Mutating a minibinder against a Nudix hydrolase domain-containing protein

Target sequence: MGERFHAPLAVHVFLREEERVMLLRRYNTGYEDGNYSVIAGHLDGGESVVAAAVREAEEEAGIRIRPEDVRVVGIMHRREDDERIDFFVEVRQWEGLPVNQEPHKCDELAWYAVDKLPVNVIPYVRRALDNARNGIYFDTYGTFGFVNGRA

Starting minibinder: MPRLTPEERAAARRQLRRYARKFRRHLRRFLRNGPHMSPRERRDLVREMIDLLRMIVELARQL

Predicted complex (target, then binder):
Amino acid sequence: MGERFHAPLAVHVFLREEERVMLLRRYNTGYEDGNYSVIAGHLDGGESVVAAAVREAEEEAGIRIRPEDVRVVGIMHRREDDERIDFFVEVRQWEGLPVNQEPHKCDELAWYAVDKLPVNVIPYVRRALDNARNGIYFDTYGTFGFVNGRA
Amino acid sequence: MPRLTPEERAAARRQLRRYARKFRRHLRRFLRNGPHMSPRERRDLVREMIDLLRMIVELARQL
């Protein structure tokens, strides 16, 4: 079998309440610790983006989201240390109260005003939040090979 | 250490099951996709698996 390029798919969940978004602060993970992100995770094989969003919200915050309440608001082709496709979804309805279910990797799960985000939100996450607010659906982020390598 | 109430025990069992499901998914992803992951992605996944096992053991000790 020939080798194909592989990249993970990830989903990021923007839980919204009024003009607030739920952020989490990474803790003891080895990546961006002390900085804010959102509920997020990799897609499993055979799993839709919507299904992954529902699963990650339950795992990380203990809430139940109905699939019909998930709206994809952004897609980011991102390359930093690795290359991936990030999906961003917005959710405004769920059952249960969000509570940090993964204290071993998250030390804060809390609401922040979207116009007053902490300065230490992870840059690609901040850009995705800004994109969603400005109606920018697709974005390319990070470092890619030279298309203008000045040959 | 104080004994868990029935409610606390039930909650601990639910959380243990949740972590176990997540561990199994990560293990499957590692076995299926490991050769194609970046070094950073592999390290992050293994670290998460280790941390999940720690959380599972801590909960099991409470039960």

All structures here are computed, and every statement about binding is a prediction drawn from a modeled interface rather than a measurement.

1. Q15R was predicted to bind about as well as the starting design, which remained the template. Gln15, in the binder's first helix, had hydrogen-bonded to the backbone of target Gln101. Arginine only grazed target Gln101 and Pro103, while binder Arg18 settled against Gln101, possibly making up for the lost bond.

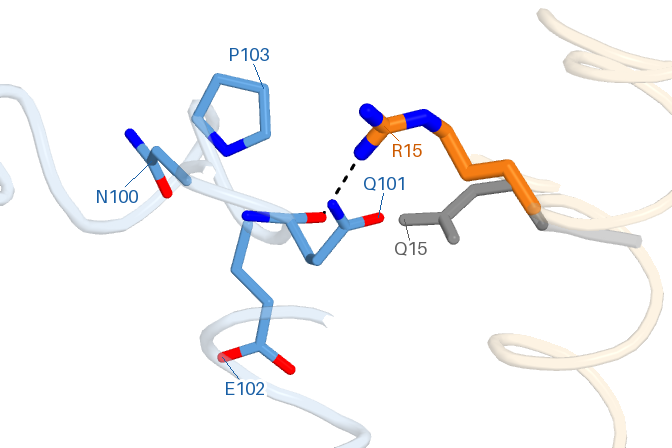
Q15R near target Gln101 and Pro103, with the old side chain gray, the new one orange and target residues blue. The close-ups each come from a single predicted structure, whose polar contacts are dashed; only those that persist from model to model count as bonds in the text.

2. M55E outperformed the template in silico and replaced it. In the binder's second helix, methionine and glutamate both rested against target His104, so the contacts do not explain the gain. A carboxylate may simply suit the polar histidine ring.

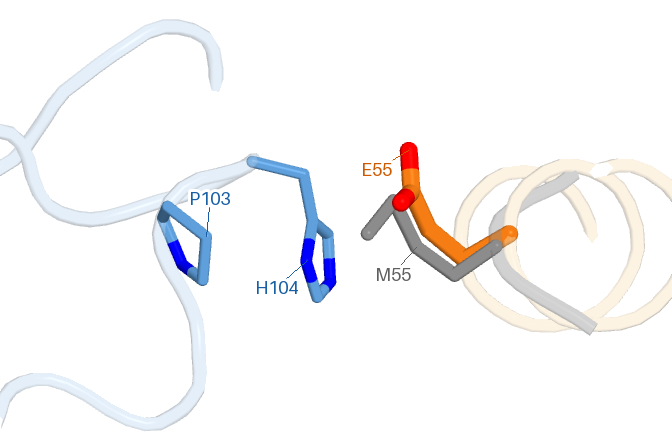
M55E beside target Pro103 and His104.

3. R40F was predicted to bind better and became the template. Arg40, early in the second helix, had lain against target Tyr31 and formed a salt bridge with target Asp81. Phenylalanine gave up the bridge but pressed against both residues, and binder Ser38 gained a hydrogen bond to target Asp82. A flat ring next to the tyrosine may be worth more than an exposed charge pair.

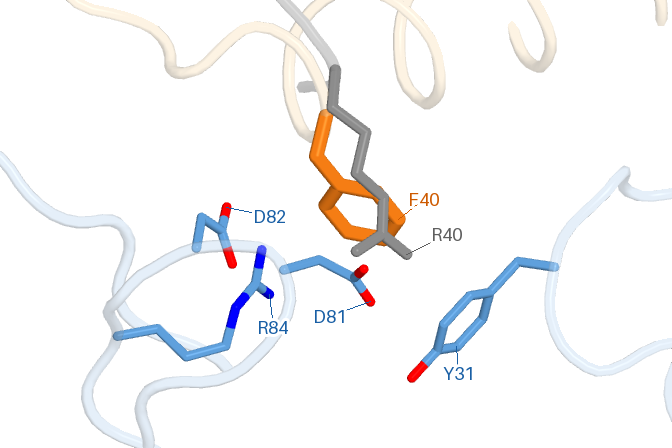
R40F among target Tyr31, Asp81, Asp82 and Arg84.

4. R47Y underperformed by a wide margin in silico. Arg47 had reached from the second helix to a target loop, hydrogen-bonding to the backbone of Asn28 and Thr29 and leaning on Thr29. Tyrosine made no lasting contact, probably because its stiff ring cannot present hydrogen-bond donors as a flexible arginine can.

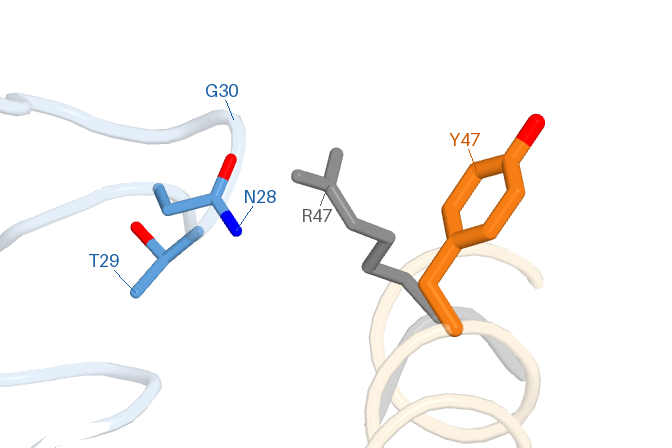
R47Y by target Asn28, Thr29 and Gly30.

5. With R25E, the predicted binding was far worse. Arg25, in the first helix, had formed salt bridges with target Asp44 and Glu59 while lying against target Arg55. The variant could not be placed reliably, so its contacts are unknown, but a negative charge between two acids would be expected to repel them.

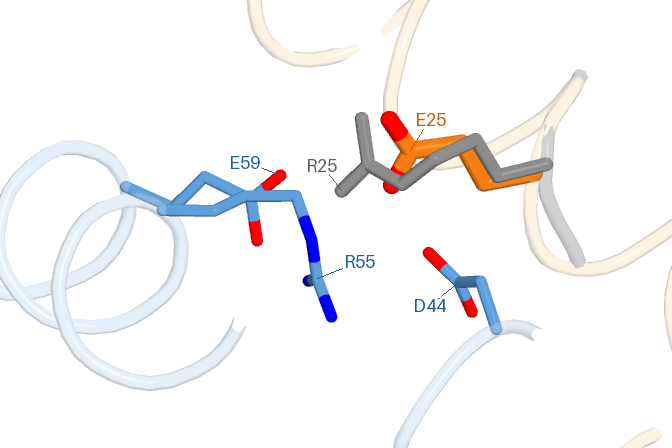
R25E laid onto the template's pose, near target Asp44, Arg55 and Glu59.

6. P35K+H36Y+E41Y outperformed the template in silico and was carried forward. Neither residue at binder position 35 held a contact, and Tyr36 lay against target His6 as histidine had. Tyr41 kept the contact with target Pro8, added target His42 and removed a negative charge near target Asp82, a plausible benefit, though no mutation was isolated. Elsewhere, binder Tyr19 gained a hydrogen bond to target His104, and binder Arg29 gained one to the target His42 backbone. Arg29 also took over the bridge to target Asp44 from binder Arg25, while binder Lys22 stopped leaning on target Glu59.

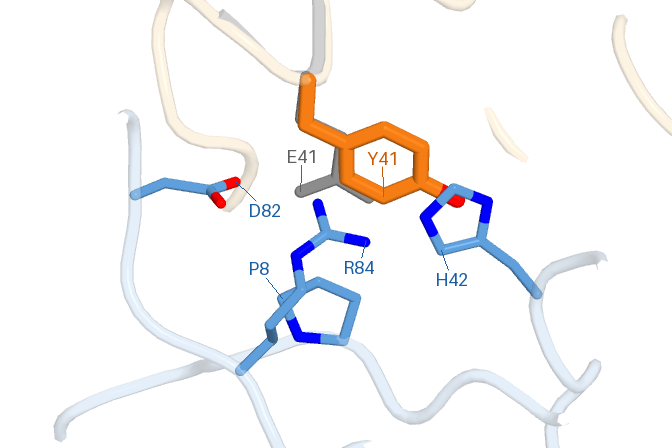
E41Y with target Pro8, His42, Asp82 and Arg84.

7. E48H+L52D+E55G was predicted to bind worse. In the second helix, His48 lost glutamate's salt bridge to target Lys105, Asp52 lost leucine's faint contact with target His104, and Gly55 hardly reached that histidine. Binder Tyr19 also lost its hydrogen bond to it, among other shifts. A weaker hold on this target loop is a likely cause, although the blame cannot be divided among the mutations.

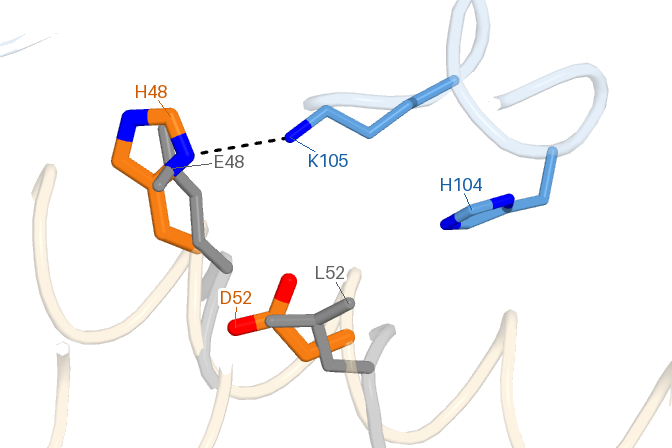
E48H and L52D near target His104 and Lys105.

8. D44E+D51S+V57I made no real difference in silico, so the template stayed. All three lie in the binder's second helix. Glu44 brushed target Arg26 and Tyr31, Ser51 skimmed target His104 much as aspartate had, and position 57 stayed out of contact. Binder Arg47 lost its hold on target Asn28 and Thr29, and binder Arg18 its bridge to target Glu58; the contacts do not show why this was tolerated.

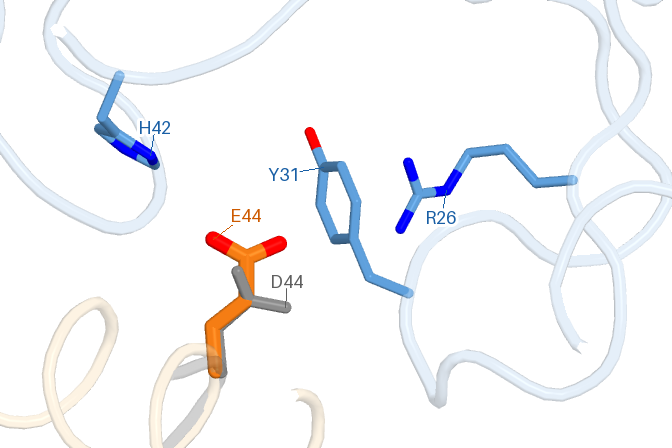
Binder mutation D44E near target Arg26, Tyr31 and His42.

9. L31R left predicted binding essentially unchanged and was not kept. Neither leucine nor arginine at this first-helix position made sustained contact with the target, so the new charge apparently had no partner.

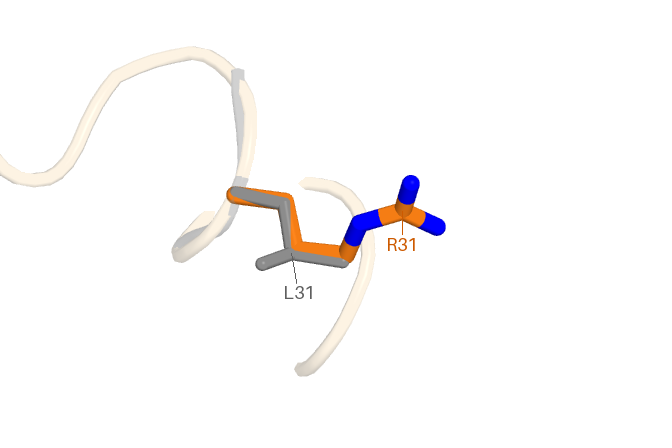
Binder mutation L31R, with no target residue close enough to be drawn.

10. R29Q performed on a par with the template in silico and was not adopted. Arg29, in the first helix, had hydrogen-bonded to the target His42 backbone and bridged to target Asp44, but it also sat near the like charge of target Arg55. Glutamine only grazed target Asp44 and Gly45. Binder Arg25 regained its bridge to Asp44, which, with less repulsion, may have offset the losses.

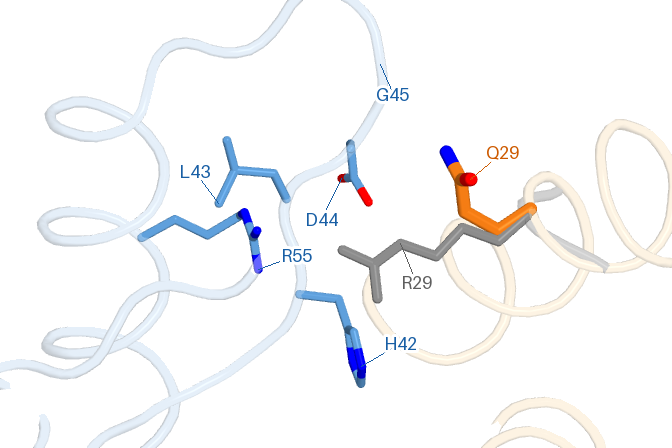
R29Q near target His42, Asp44, Gly45 and Arg55.

11. D44E, this time alone, was predicted to bind much like the template, which was retained. The binder's aspartate had made no persistent contact, and the longer glutamate just reached target Tyr31 and His42, apparently too lightly to matter.

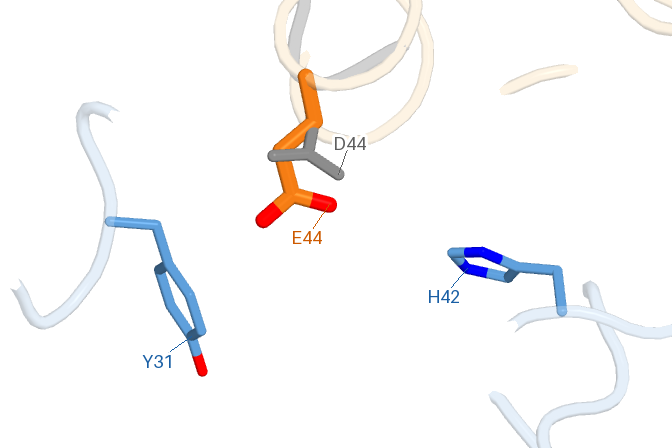
Binder mutation D44E beside target Tyr31 and His42.

12. Q15S+R25P+F40Q underperformed badly in silico, and no dependable pose emerged. The mutations removed the side chains that had bonded to the target Gln101 backbone, bridged to target Glu59 and covered target Tyr31, Asp81 and Asp82. Proline can also disrupt a helix. Losing binder Arg25 may have been enough, given variant 5, but the effects cannot be separated.

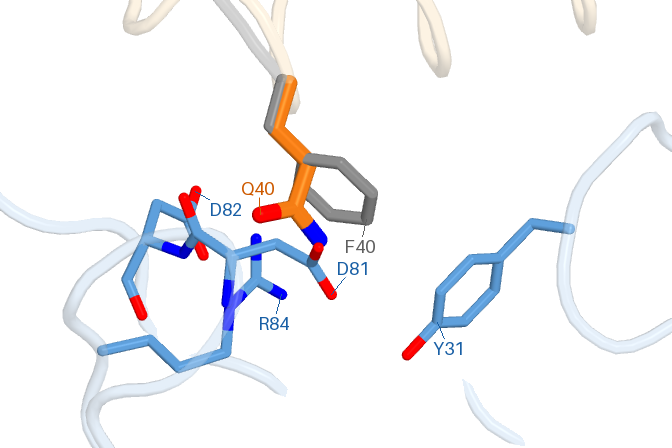
F40Q laid onto the template's pose, among target Tyr31, Asp81, Asp82 and Arg84.

13. R21Y+R25E+E55N was predicted to bind far worse, again with no trustworthy placement. In the template, binder Arg21 had only skimmed target Glu58, and binder Glu55 had rested on target His104. R25E, which puts an acid where arginine had paired with target Glu59, had caused a large drop alone, so this result says little about the other two mutations.

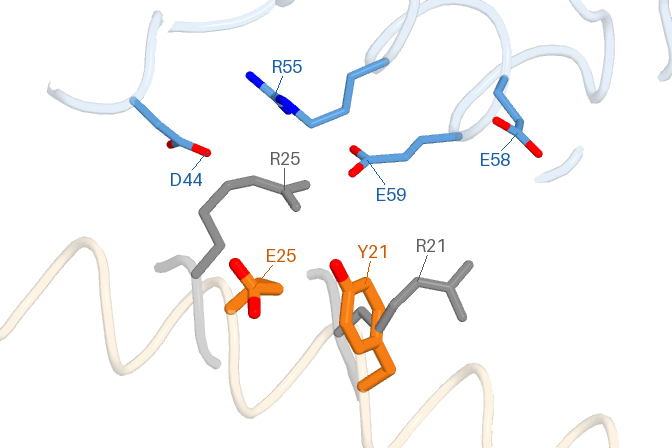
R25E and R21Y near target Asp44, Arg55, Glu58 and Glu59.

14. For R18Q, predicted binding held about level, and the template stood. Arg18, in the first helix, had formed a salt bridge with target Glu58 and a hydrogen bond with target Gln101. Glutamine bonded to the backbone of target Glu59 instead, suggesting that a neutral polar group can serve here.

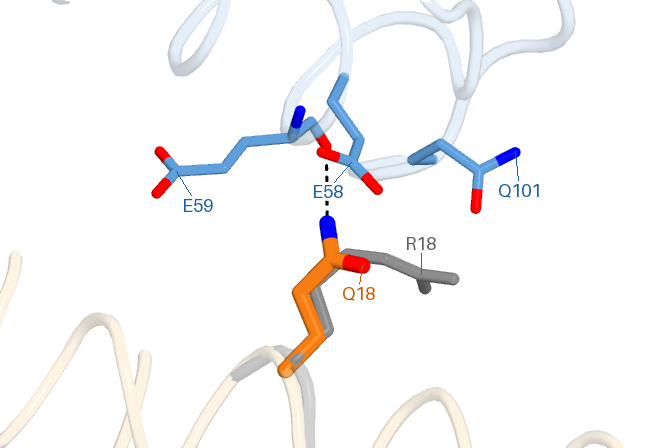
R18Q with target Glu58, Glu59 and Gln101.

15. K22R underperformed the template in silico. Lys22, in the first helix, had bridged to target Glu102, close to target Lys105. Arginine kept that bridge and added both a salt bridge and a backbone hydrogen bond to target Glu59, but binder Arg18 lost its bridge to target Glu58. The bulkier group may have disturbed its neighbors, though the richer contacts do not readily explain a decline.

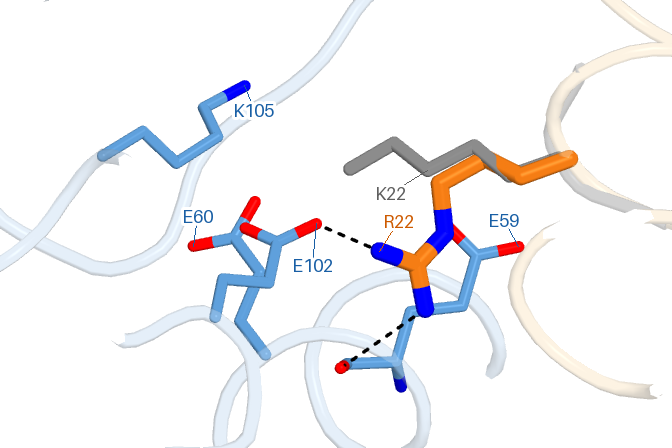
K22R among target Glu59, Glu60, Glu102 and Lys105.

16. R47A was predicted to bind worse. Alanine was too short to replace arginine's hydrogen bond to the target Asn28 backbone or its contact with target Thr29. Together with the tyrosine result, this suggests that the position needs a long, flexible donor, although variant 8 lost the same contacts without evident cost.

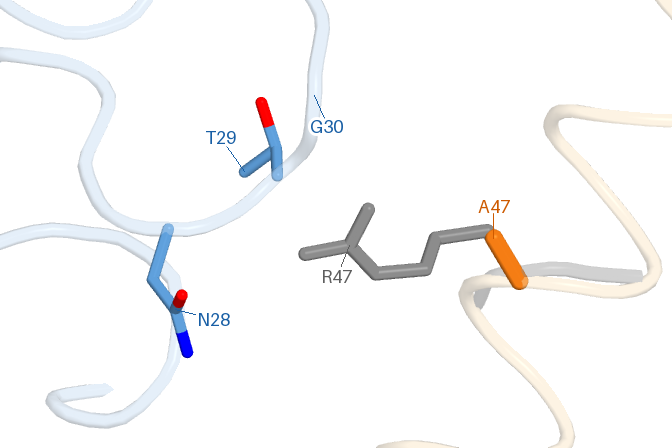
R47A by target Asn28, Thr29 and Gly30.

17. R18K+R25Y+Y41D fell far below the template in silico, and its binding mode was uncertain. Lys18 preserved the charge that had paired with target Glu58, but Tyr25 removed the one facing target Glu59. Asp41 replaced the ring lying against target Pro8 and His42 with an acid, where glutamate had earlier sat close to target Asp82. Either of the last two could have contributed.

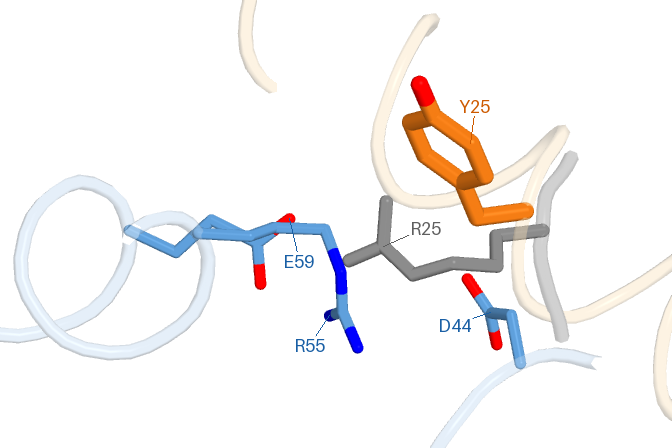
R25Y near target Asp44, Arg55 and Glu59.

18. R25Q was predicted to bind far worse. Glutamine hydrogen-bonded to target Asp44 but lost arginine's salt bridge to target Glu59 and its contact with target Arg55. Binder Tyr19 also lost its bond to the target Gln101 backbone. Since even a neutral polar residue fell so far, the site probably needs arginine's positive charge and reach, which fits every replacement tried there.

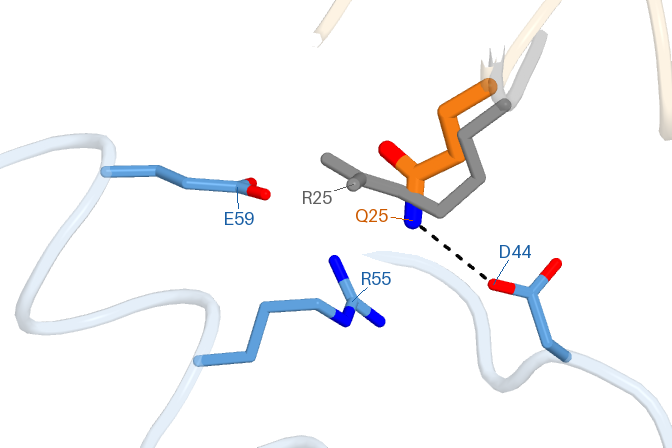
R25Q with target Asp44, Arg55 and Glu59.

The best design overall was variant 6, carrying P35K+H36Y+R40F+E41Y+M55E. It had a confidently modeled interface and was predicted to bind far better than the starting design.

Final sequence: MPRLTPEERAAARRQLRRYARKFRRHLRRFLRNGKYMSPFYRRDLVREMIDLLREIVELARQL

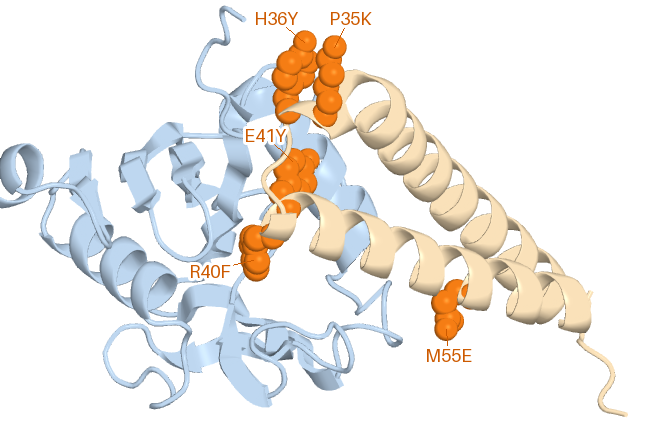
The final complex, with the target pale blue, the binder pale orange and the side chains that differ from the start as orange spheres.

The predictions favor, above all, keeping binder Arg25 by target Asp44 and Glu59, since every variant without it dropped sharply. They also favor binder Arg47 reaching the target Asn28–Thr29 loop, and lysine rather than arginine at binder position 22, facing target Glu102.

Aromatic side chains appear to suit the region around the binder's turn: Phe40 against target Tyr31, Asp81 and Asp82 and, on evidence from a combined variant, Tyr41 against target Pro8 and His42 and Tyr36 against target His6. At the target's His104–Lys105 loop, the models favor binder Glu55 and, less certainly, Glu48, while binder Tyr19 lay against His104 and was never varied. Binder positions 15, 18, 29, 31 and 44 tolerated the substitutions tried singly, without gain.

The predictions argue against acidic or neutral residues at binder position 25, tyrosine or alanine at 47, and stripping several contacts from the target His104 loop at once. Extra salt bridges did not by themselves mean better predicted binding.